# Designing a minibinder for a YgjP-like metallopeptidase domain

The target is a YgjP-like metallopeptidase domain-containing protein from Coriobacteriia.

Target sequence: MPPEIVPIDDLEIVLTRKAIKNMHLRVKPPDGRIEVSAPLRLPLSTIRGFVREKRAWIEVQQQAIAASPRAEAAAATPEEVAAWKAVVAACVPPLIAAWEPIMGVRAGAIAYRNMKSRWGSCQPATGRICINVRLALYPPECLEYVVVHELCHLLERGHGPRFHALMDHFMPDWKARRAKLR

Starting binder: MEEEKEEKKEFEEEFEKSFEIAAEFWAKRNEFKNFDEAKDYVKRIFRRAAGNDDGFLNLYLLFRR

Backbone model:
Amino acid sequence: MPPEIVPIDDLEIVLTRKAIKNMHLRVKPPDGRIEVSAPLRLPLSTIRGFVREKRAWIEVQQQAIAASPRAEAAAATPEEVAAWKAVVAACVPPLIAAWEPIMGVRAGAIAYRNMKSRWGSCQPATGRICINVRLALYPPECLEYVVVHELCHLLERGHGPRFHALMDHFMPDWKARRAKLR
Amino acid sequence: MEEEKEEKKEFEEEFEKSFEIAAEFWAKRNEFKNFDEAKDYVKRIFRRAAGNDDGFLNLYLLFRR
């Protein structure tokens, strides 16, 4: 059935009725929207009662989302973006300089962009590397992971088994670092 | 030689200021226990990159790319 907005006290939830056995409550990034999936015949009073019972949990989830890097990036001012660029631009050249001899590569020009859909890019023909300034919002080991990832494209263009083997070799914990970017 | 040493010193001072900005930013975000730990992390990146005169020149040129 199509979603509907249901007010519950001072909250608004998006209710979707489905052919499922159990009700599910989710608090969704980036805005903390409250979504409920419920069985087709579950009474609204039961849904309202459950949401009220979970109110403290909902508020904890909404606060965590509001403090998250994704929410911060979505709401950023130009001044905040400039601050992120300052952080990233201070660290990326030394990271590249440290990793170039280890990996046997040479990067070209370095660019910094505020990007919505990727953490970085590499043009293998020129060695131009672009790094997302949003990486300032994440643990610093995530920035190092992205730098190594983009340098690795100077050795292997795709993301297949050879690329992953190179990453396993140069940065064995790269998957753990990548997980923090999700 | 004296000009190269002065240029290296100016670059290191400028870079040190930039590193403090990064360290302060990440310390405020609780990525480290305190500002000193954040500074140590950022300085280790720099020292690893600039471990000799060739490394300093490469870092200087890369920063200017």

Every structure here, and every gain, loss or tie in affinity, is a computational estimate rather than a measurement.

1. The first variant is F25I, in helix 1 of the binder, where the phenylalanine rests against the target's W84, V87 and A136. Predicted affinity falls sharply, and the variant has no reliable binding pose. Isoleucine is still hydrophobic, but it is shorter and branches close to the backbone, so it probably cannot cover the surface that a flat ring does. The starting design remains the baseline, the best so far and the one to beat.

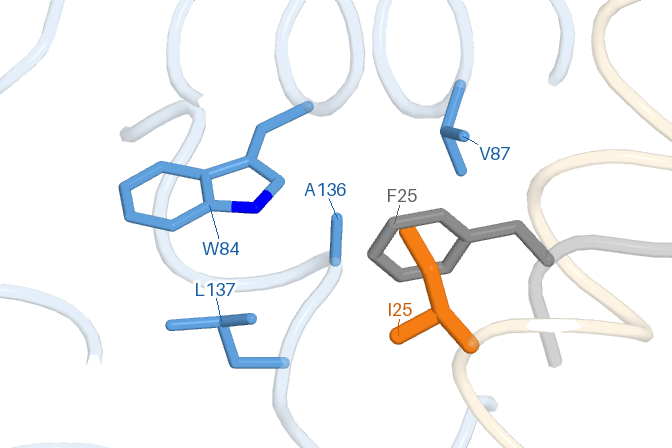
The binder's F25I swap, with the old side chain in gray, the new one in orange and target residues W84, V87, A136 and L137 in blue. Dashes in these pictures mark polar contacts in a single prediction; some don't hold up in repeat predictions, and the text doesn't count them.

2. I45E/R65L changes two binder sites. I45, in helix 2, sits against the target's P94 and L95, while R65, at the tail, forms a salt bridge with target E100 and lies near the like-charged R106. This variant is expected to be a much weaker binder, with no dependable placement on the target. Pushing a charged glutamate onto a nonpolar patch is a plausible cause, but the salt bridge is removed too, and the effects cannot be separated.

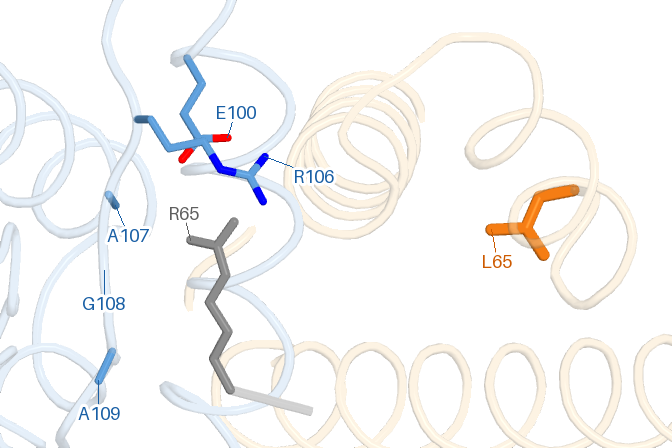
R65L near target E100 and R106 through A109, with the variant laid onto the earlier design's pose.

3. R29K alters a helix 1 arginine with several jobs: it makes a salt bridge to the target's E72, hydrogen bonds to the backbone of target L137 and leans on that same leucine. The variant ranks lower, and its pose is uncertain. Lysine keeps the positive charge, so charge alone seems insufficient. Arginine's longer reach and broad guanidinium tip may be what let it serve both partners at once.

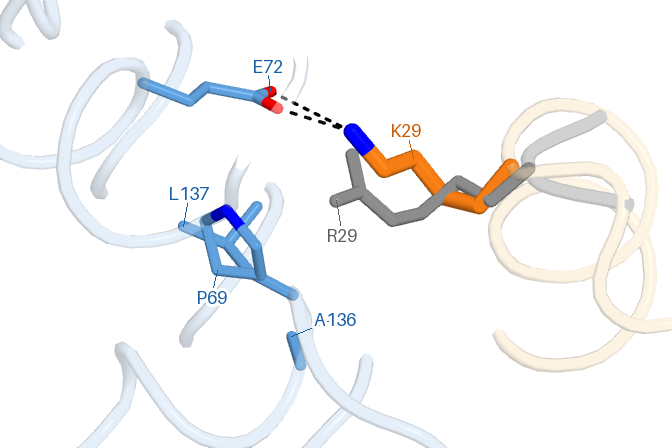
R29K with the target's P69, E72, A136 and L137.

4. R29F/E31V replaces that arginine along with the binder's E31, a loop residue lying against target P139 and P140. The pair is computed to be unfavorable, and no convincing complex emerges. Phenylalanine can supply neither the salt bridge nor the side-chain hydrogen bond of R29, which could be enough to explain the result. What valine does on its own is unknown.

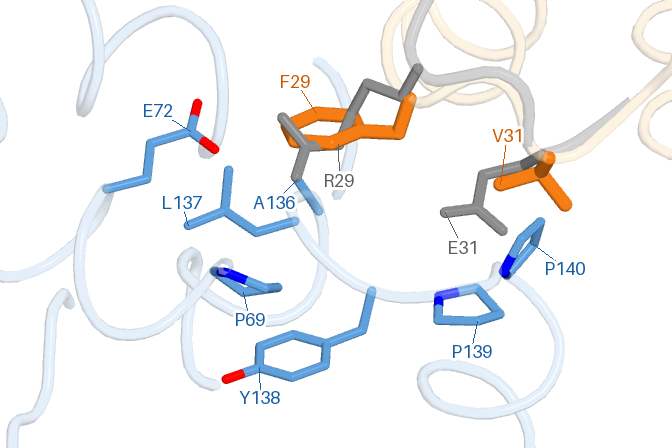
R29F/E31V laid onto the earlier design's pose, beside target P69, E72 and A136 through P140.

5. F25V returns to the binder ring that meets target W84, V87 and A136. The variant is predicted to bind far more weakly, again without a trustworthy pose. Valine branches like isoleucine and is smaller still, which strengthens the inference that a greasy side chain is not enough here and that shape matters.

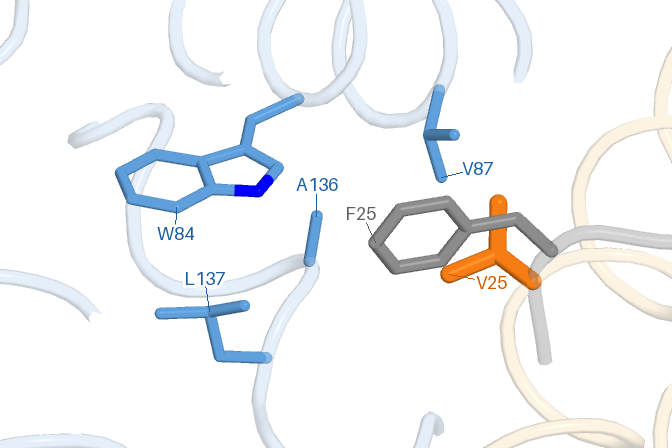
F25V alongside target residues W84, V87, A136 and L137.

6. F15H changes a phenylalanine earlier in the binder's helix 1, one that touches the target's P94. Predicted affinity falls, and the binder cannot be placed with confidence. Aromatic rings often stack well against proline, and the smaller, more polar histidine may be a poorer partner for this one. The baseline keeps F15.

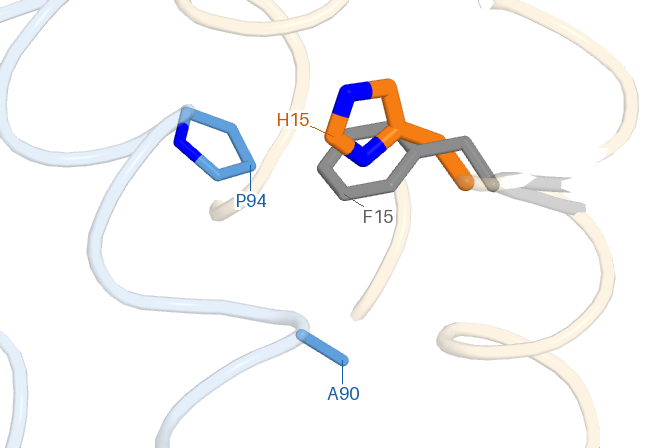
F15H near target A90 and P94, with the variant overlaid on the earlier design's pose.

7. A22L/F25L edits neighboring turns of helix 1. The binder's A22 sits against target V87, which F25 also touches along with W84 and A136. This variant ranks far lower and has no well-defined docking position. Leucine at 22 may crowd a spot where alanine fits closely, but position 25 also loses its ring, a loss that was costly in both single swaps. The damage therefore cannot be pinned on A22L.

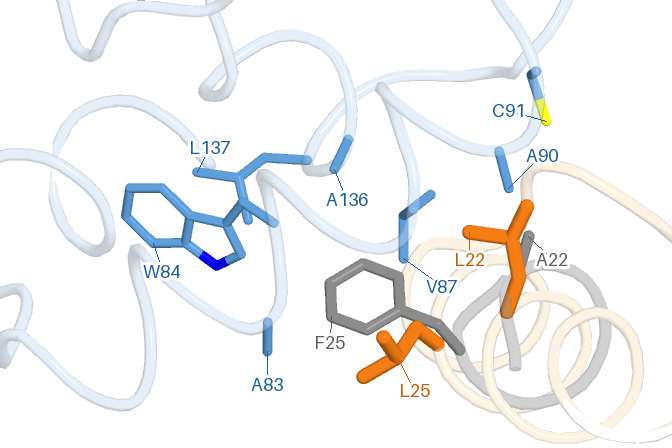
A22L/F25L overlaid on the earlier design's pose, among target residues including W84, V87, A90 and A136.

8. L59I moves to the binder's helix 3, where the leucine contacts target P93, P94 and A97. Predicted affinity is essentially unchanged. Isoleucine keeps only the contact with P94, which suggests that the leucine's wider reach adds little. With nothing gained, the baseline retains L59.

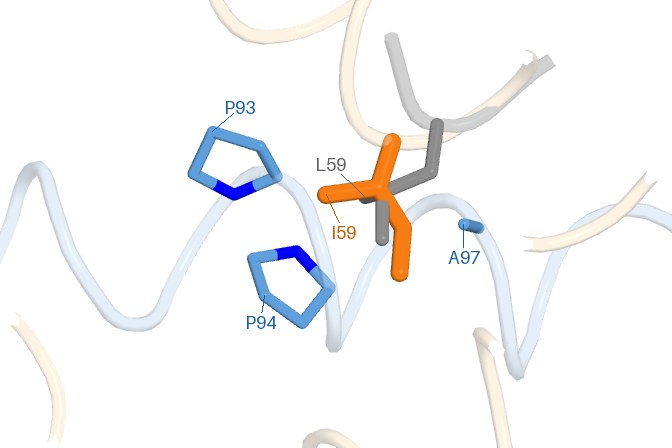
L59I facing the target's P93, P94 and A97.

9. R29M puts methionine in place of the binder arginine that links target E72 and L137. The swap is computed to be strongly unfavorable, leaving the pose unresolved. Methionine is long and flexible, much like arginine's stalk, but has no charge or hydrogen bond donor at its end. The polar tip appears to be an important part of what R29 offers.

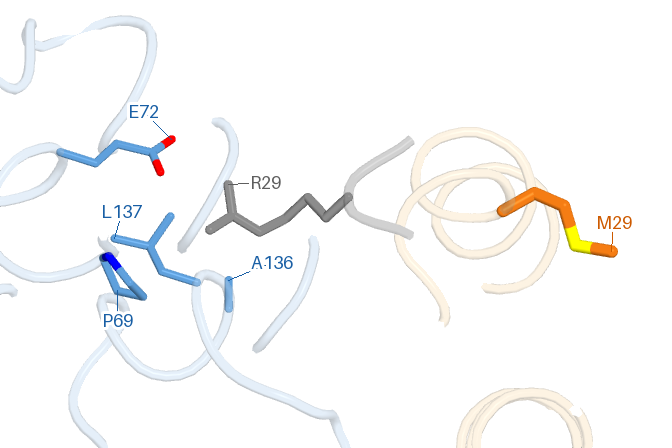
R29M set onto the earlier design's pose, next to target P69, E72, A136 and L137.

10. F25H tries another side chain at the binder site facing target W84, V87 and A136. The variant ranks about level with the baseline and is not carried forward. Histidine keeps V87 and A136, loses W84 and adds a hydrogen bond to the A136 backbone, while the binder's S18 picks up a contact with target A90. Set beside the aliphatic swaps, this suggests that position 25 wants a flat ring, with the new interactions perhaps making up for histidine's smaller size.

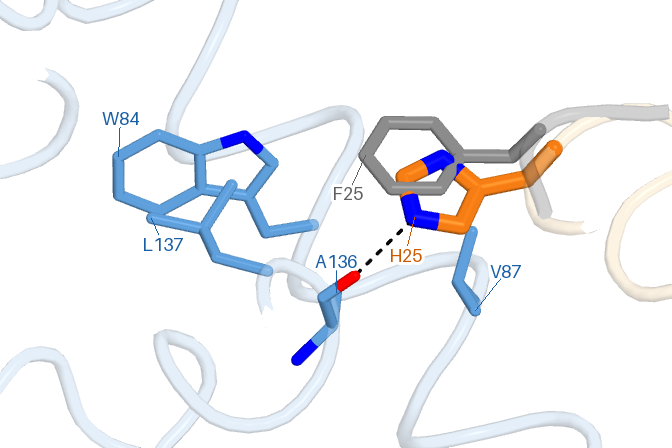
F25H shown with W84, V87, A136 and L137 of the target.

11. R29I places a branched hydrophobic residue where the binder's arginine pairs with target E72 and bonds to the L137 backbone. Predicted affinity falls steeply, and no credible pose is found. Isoleucine has neither the length nor the polar groups for those interactions. Every replacement tried here has ranked below arginine, which points to a need for its particular combination of reach, charge and hydrogen bonding.

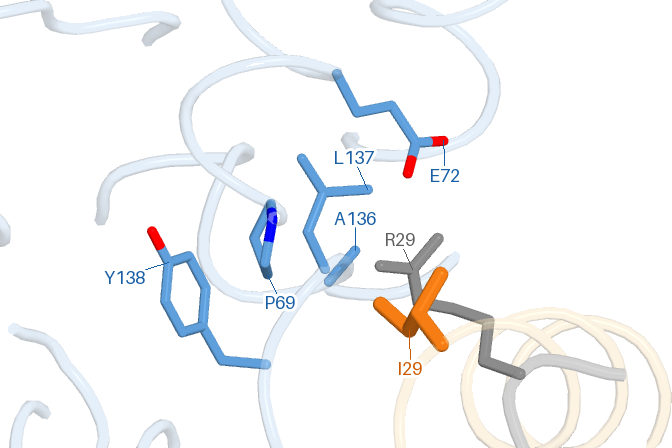
R29I near the target's P69, E72, A136, L137 and Y138.

12. N58R lengthens a residue in the binder's helix 3 that only grazes target R106. The variant is predicted to bind much more tightly and becomes the new baseline. R58 forms a salt bridge with target E100, hydrogen bonds to the backbone of A107 and lies against A97 and R106. Being close to the positive R106 could carry a penalty, but the new interactions evidently outweigh it. The arrangement echoes the binder's R29: a long arginine reaches both a glutamate and the target's backbone, which the short asparagine apparently could not do.

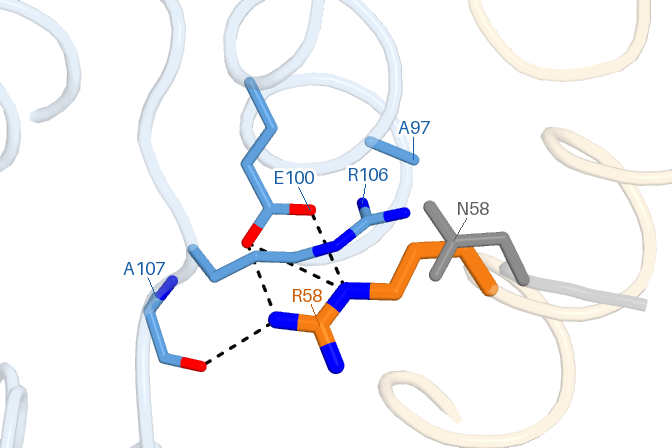
N58R with target residues A97, E100, R106 and A107.

13. L62M/F63W changes adjacent residues in helix 3. In the new baseline, the binder's L62 nestles among target P93, I96, A97 and I110, and F63 touches P93. The pair is expected to make a weaker binder. M62 holds on to P93 and I110 but loses I96 and A97, and W63 has no consistent contact with the target. Both new residues seem to fit this nonpolar surface less well, though their shares of the loss are unknown. Neither is kept.

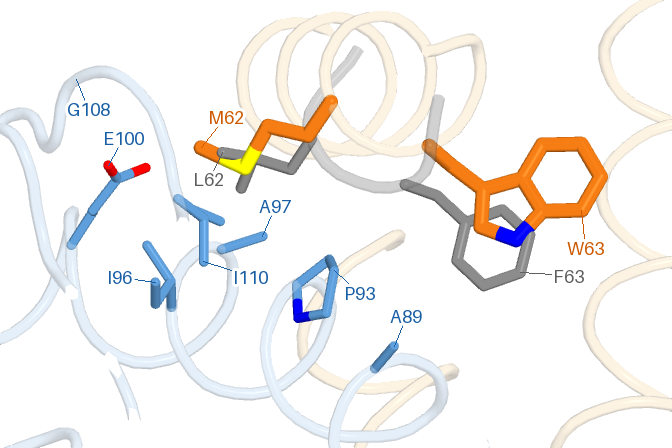
L62M/F63W beside target residues including P93, I96, A97 and I110.

14. R65Q edits the binder's tail. This arginine paired with target E100 in the starting design, but now that R58 is present it makes no lasting contact. Predicted affinity rises, and Q65 joins the baseline. The glutamine lies against target I110 and hydrogen bonds to its backbone, so an idle residue probably becomes a useful one. Dropping a positive charge in the neighborhood of binder R58 and target R106 may also help.

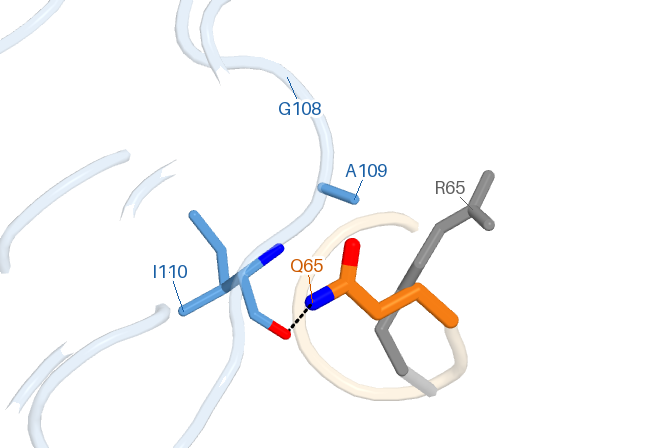
R65Q next to the target's G108, A109 and I110.

15. A49E replaces a small residue in the binder's helix 2 that sits against target P94. The variant ranks lower, so alanine stays. Glutamate touches target A98 and gives up P94, without finding a salt bridge. The likely problem is a larger, charged side chain on a nonpolar stretch of helix that offers nothing to compensate for the water it must shed.

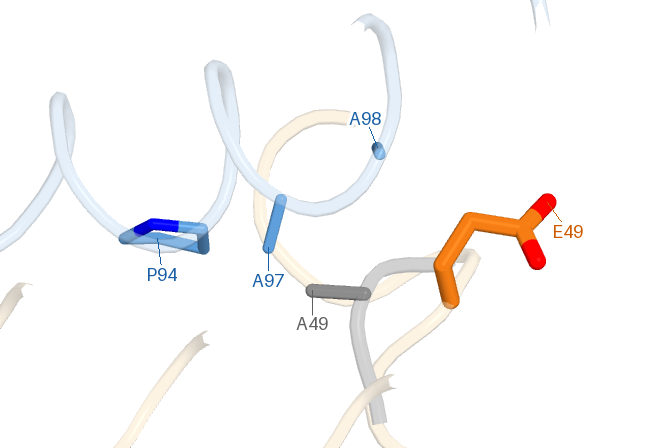
A49E opposite target P94, A97 and A98.

16. E31F/L59V combines a loop swap with one in helix 3. The binder's E31 lies against target P139 and P140, and L59 now touches P93 and P94. This variant is expected to be a stronger binder, and both swaps enter the baseline. F31 spreads across target L137, Y138, P139 and P140, while V59 keeps just P94. Elsewhere, binder F25 gains target L137 and binder A49 gains A98, though binder L62 loses A97. An aromatic ring on a hydrophobic, proline-rich patch is the more likely source of the gain, especially as L59I made little difference, but neither swap is tested alone.

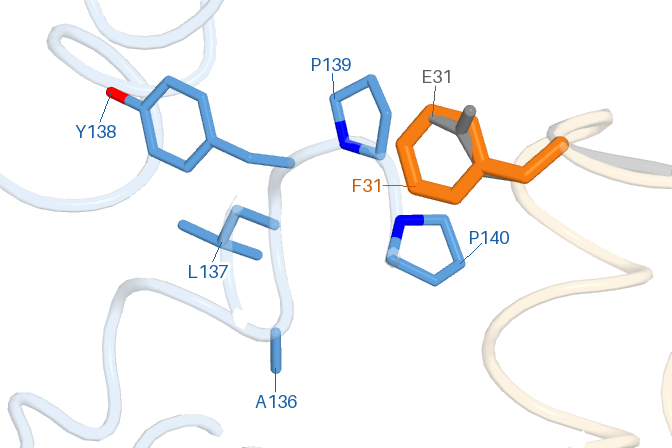
E31F along the target's A136, L137, Y138, P139 and P140.

17. I45L rearranges the branching of the binder's helix 2 residue that contacts target P94 and L95. The swap is computed to be roughly neutral, and the baseline keeps isoleucine. Leucine preserves both contacts and also reaches target C91, while binder V59 picks up P93. The site seems to accept either hydrophobic shape, and the added contacts bring no clear predicted benefit.

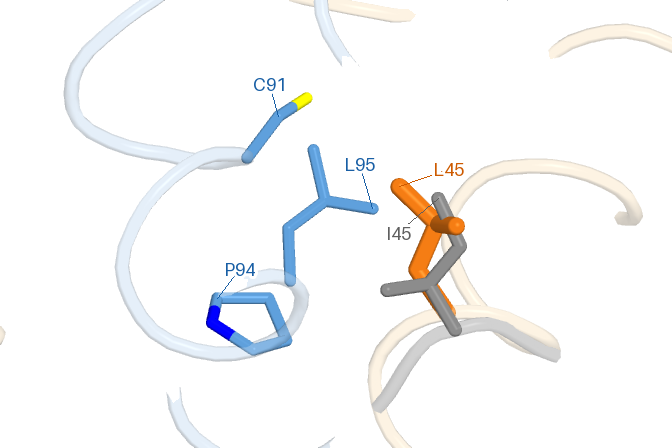
I45L with the target's C91, P94 and L95.

18. Y41L replaces a tyrosine in the binder's helix 2 that rests on target P140. The variant is predicted to bind more weakly and is set aside. Leucine still touches P140, so the contacts alone do not explain the drop. A broad ring may cover the proline better, or it may help support the binder's own fold.

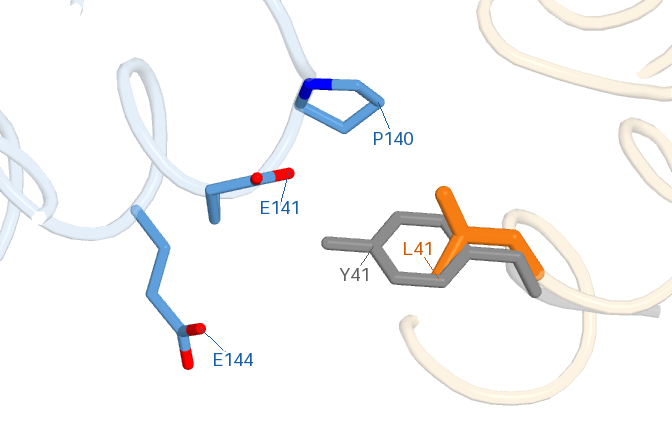
Y41L near target P140, E141 and E144.

The best design overall is E31F/N58R/L59V/R65Q, the baseline since variant 16. It ranks far higher than the starting binder, and its interface is predicted with confidence.

Final binder: MEEEKEEKKEFEEEFEKSFEIAAEFWAKRNFFKNFDEAKDYVKRIFRRAAGNDDGFLRVYLLFRQ

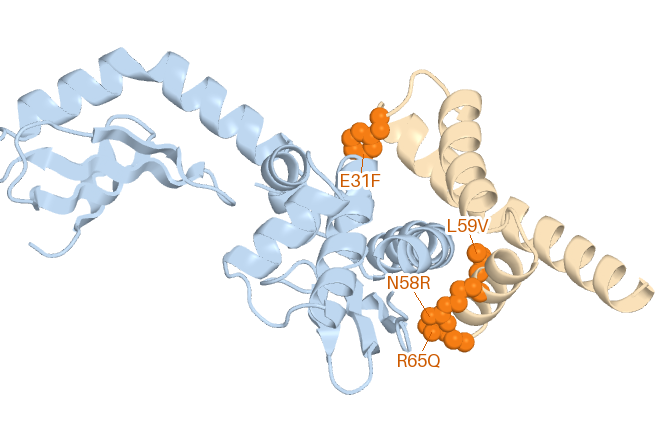
The whole final complex, with the target in pale blue, the binder in pale orange and the side chains that differ from the start as orange spheres.

For this target, the predictions favor a hydrophobic interface with an arginine anchor on either side. Binder R29 pairs with target E72 and bonds to the L137 backbone, and even lysine falls short of it. Binder R58 does the equivalent with target E100 and A107, and accounts for the largest predicted gain. With R58 in place, the binder's tail does better with glutamine at 65, bonded to the backbone of target I110, than with another arginine.

Between the anchors, the predictions favor flat rings. Binder position 25 takes phenylalanine or histidine against target V87 and A136, position 15 prefers phenylalanine to histidine at P94, and position 41 prefers tyrosine to leucine at P140. Phenylalanine at 31 appears to suit the target's L137 to P140 stretch, although it arrived together with V59. The binder's W26 and F32 also contact P140, but neither was varied.

Along the target's P93 to A98 helix, the predictions favor nonpolar binder residues: isoleucine or leucine at 45, alanine at 49, and leucine and phenylalanine at 62 and 63, with some freedom among aliphatic side chains at 59. The changes to avoid are replacing R29, putting an aliphatic residue at 25, and pressing glutamate against that nonpolar helix, as seen at 49 and suspected at 45.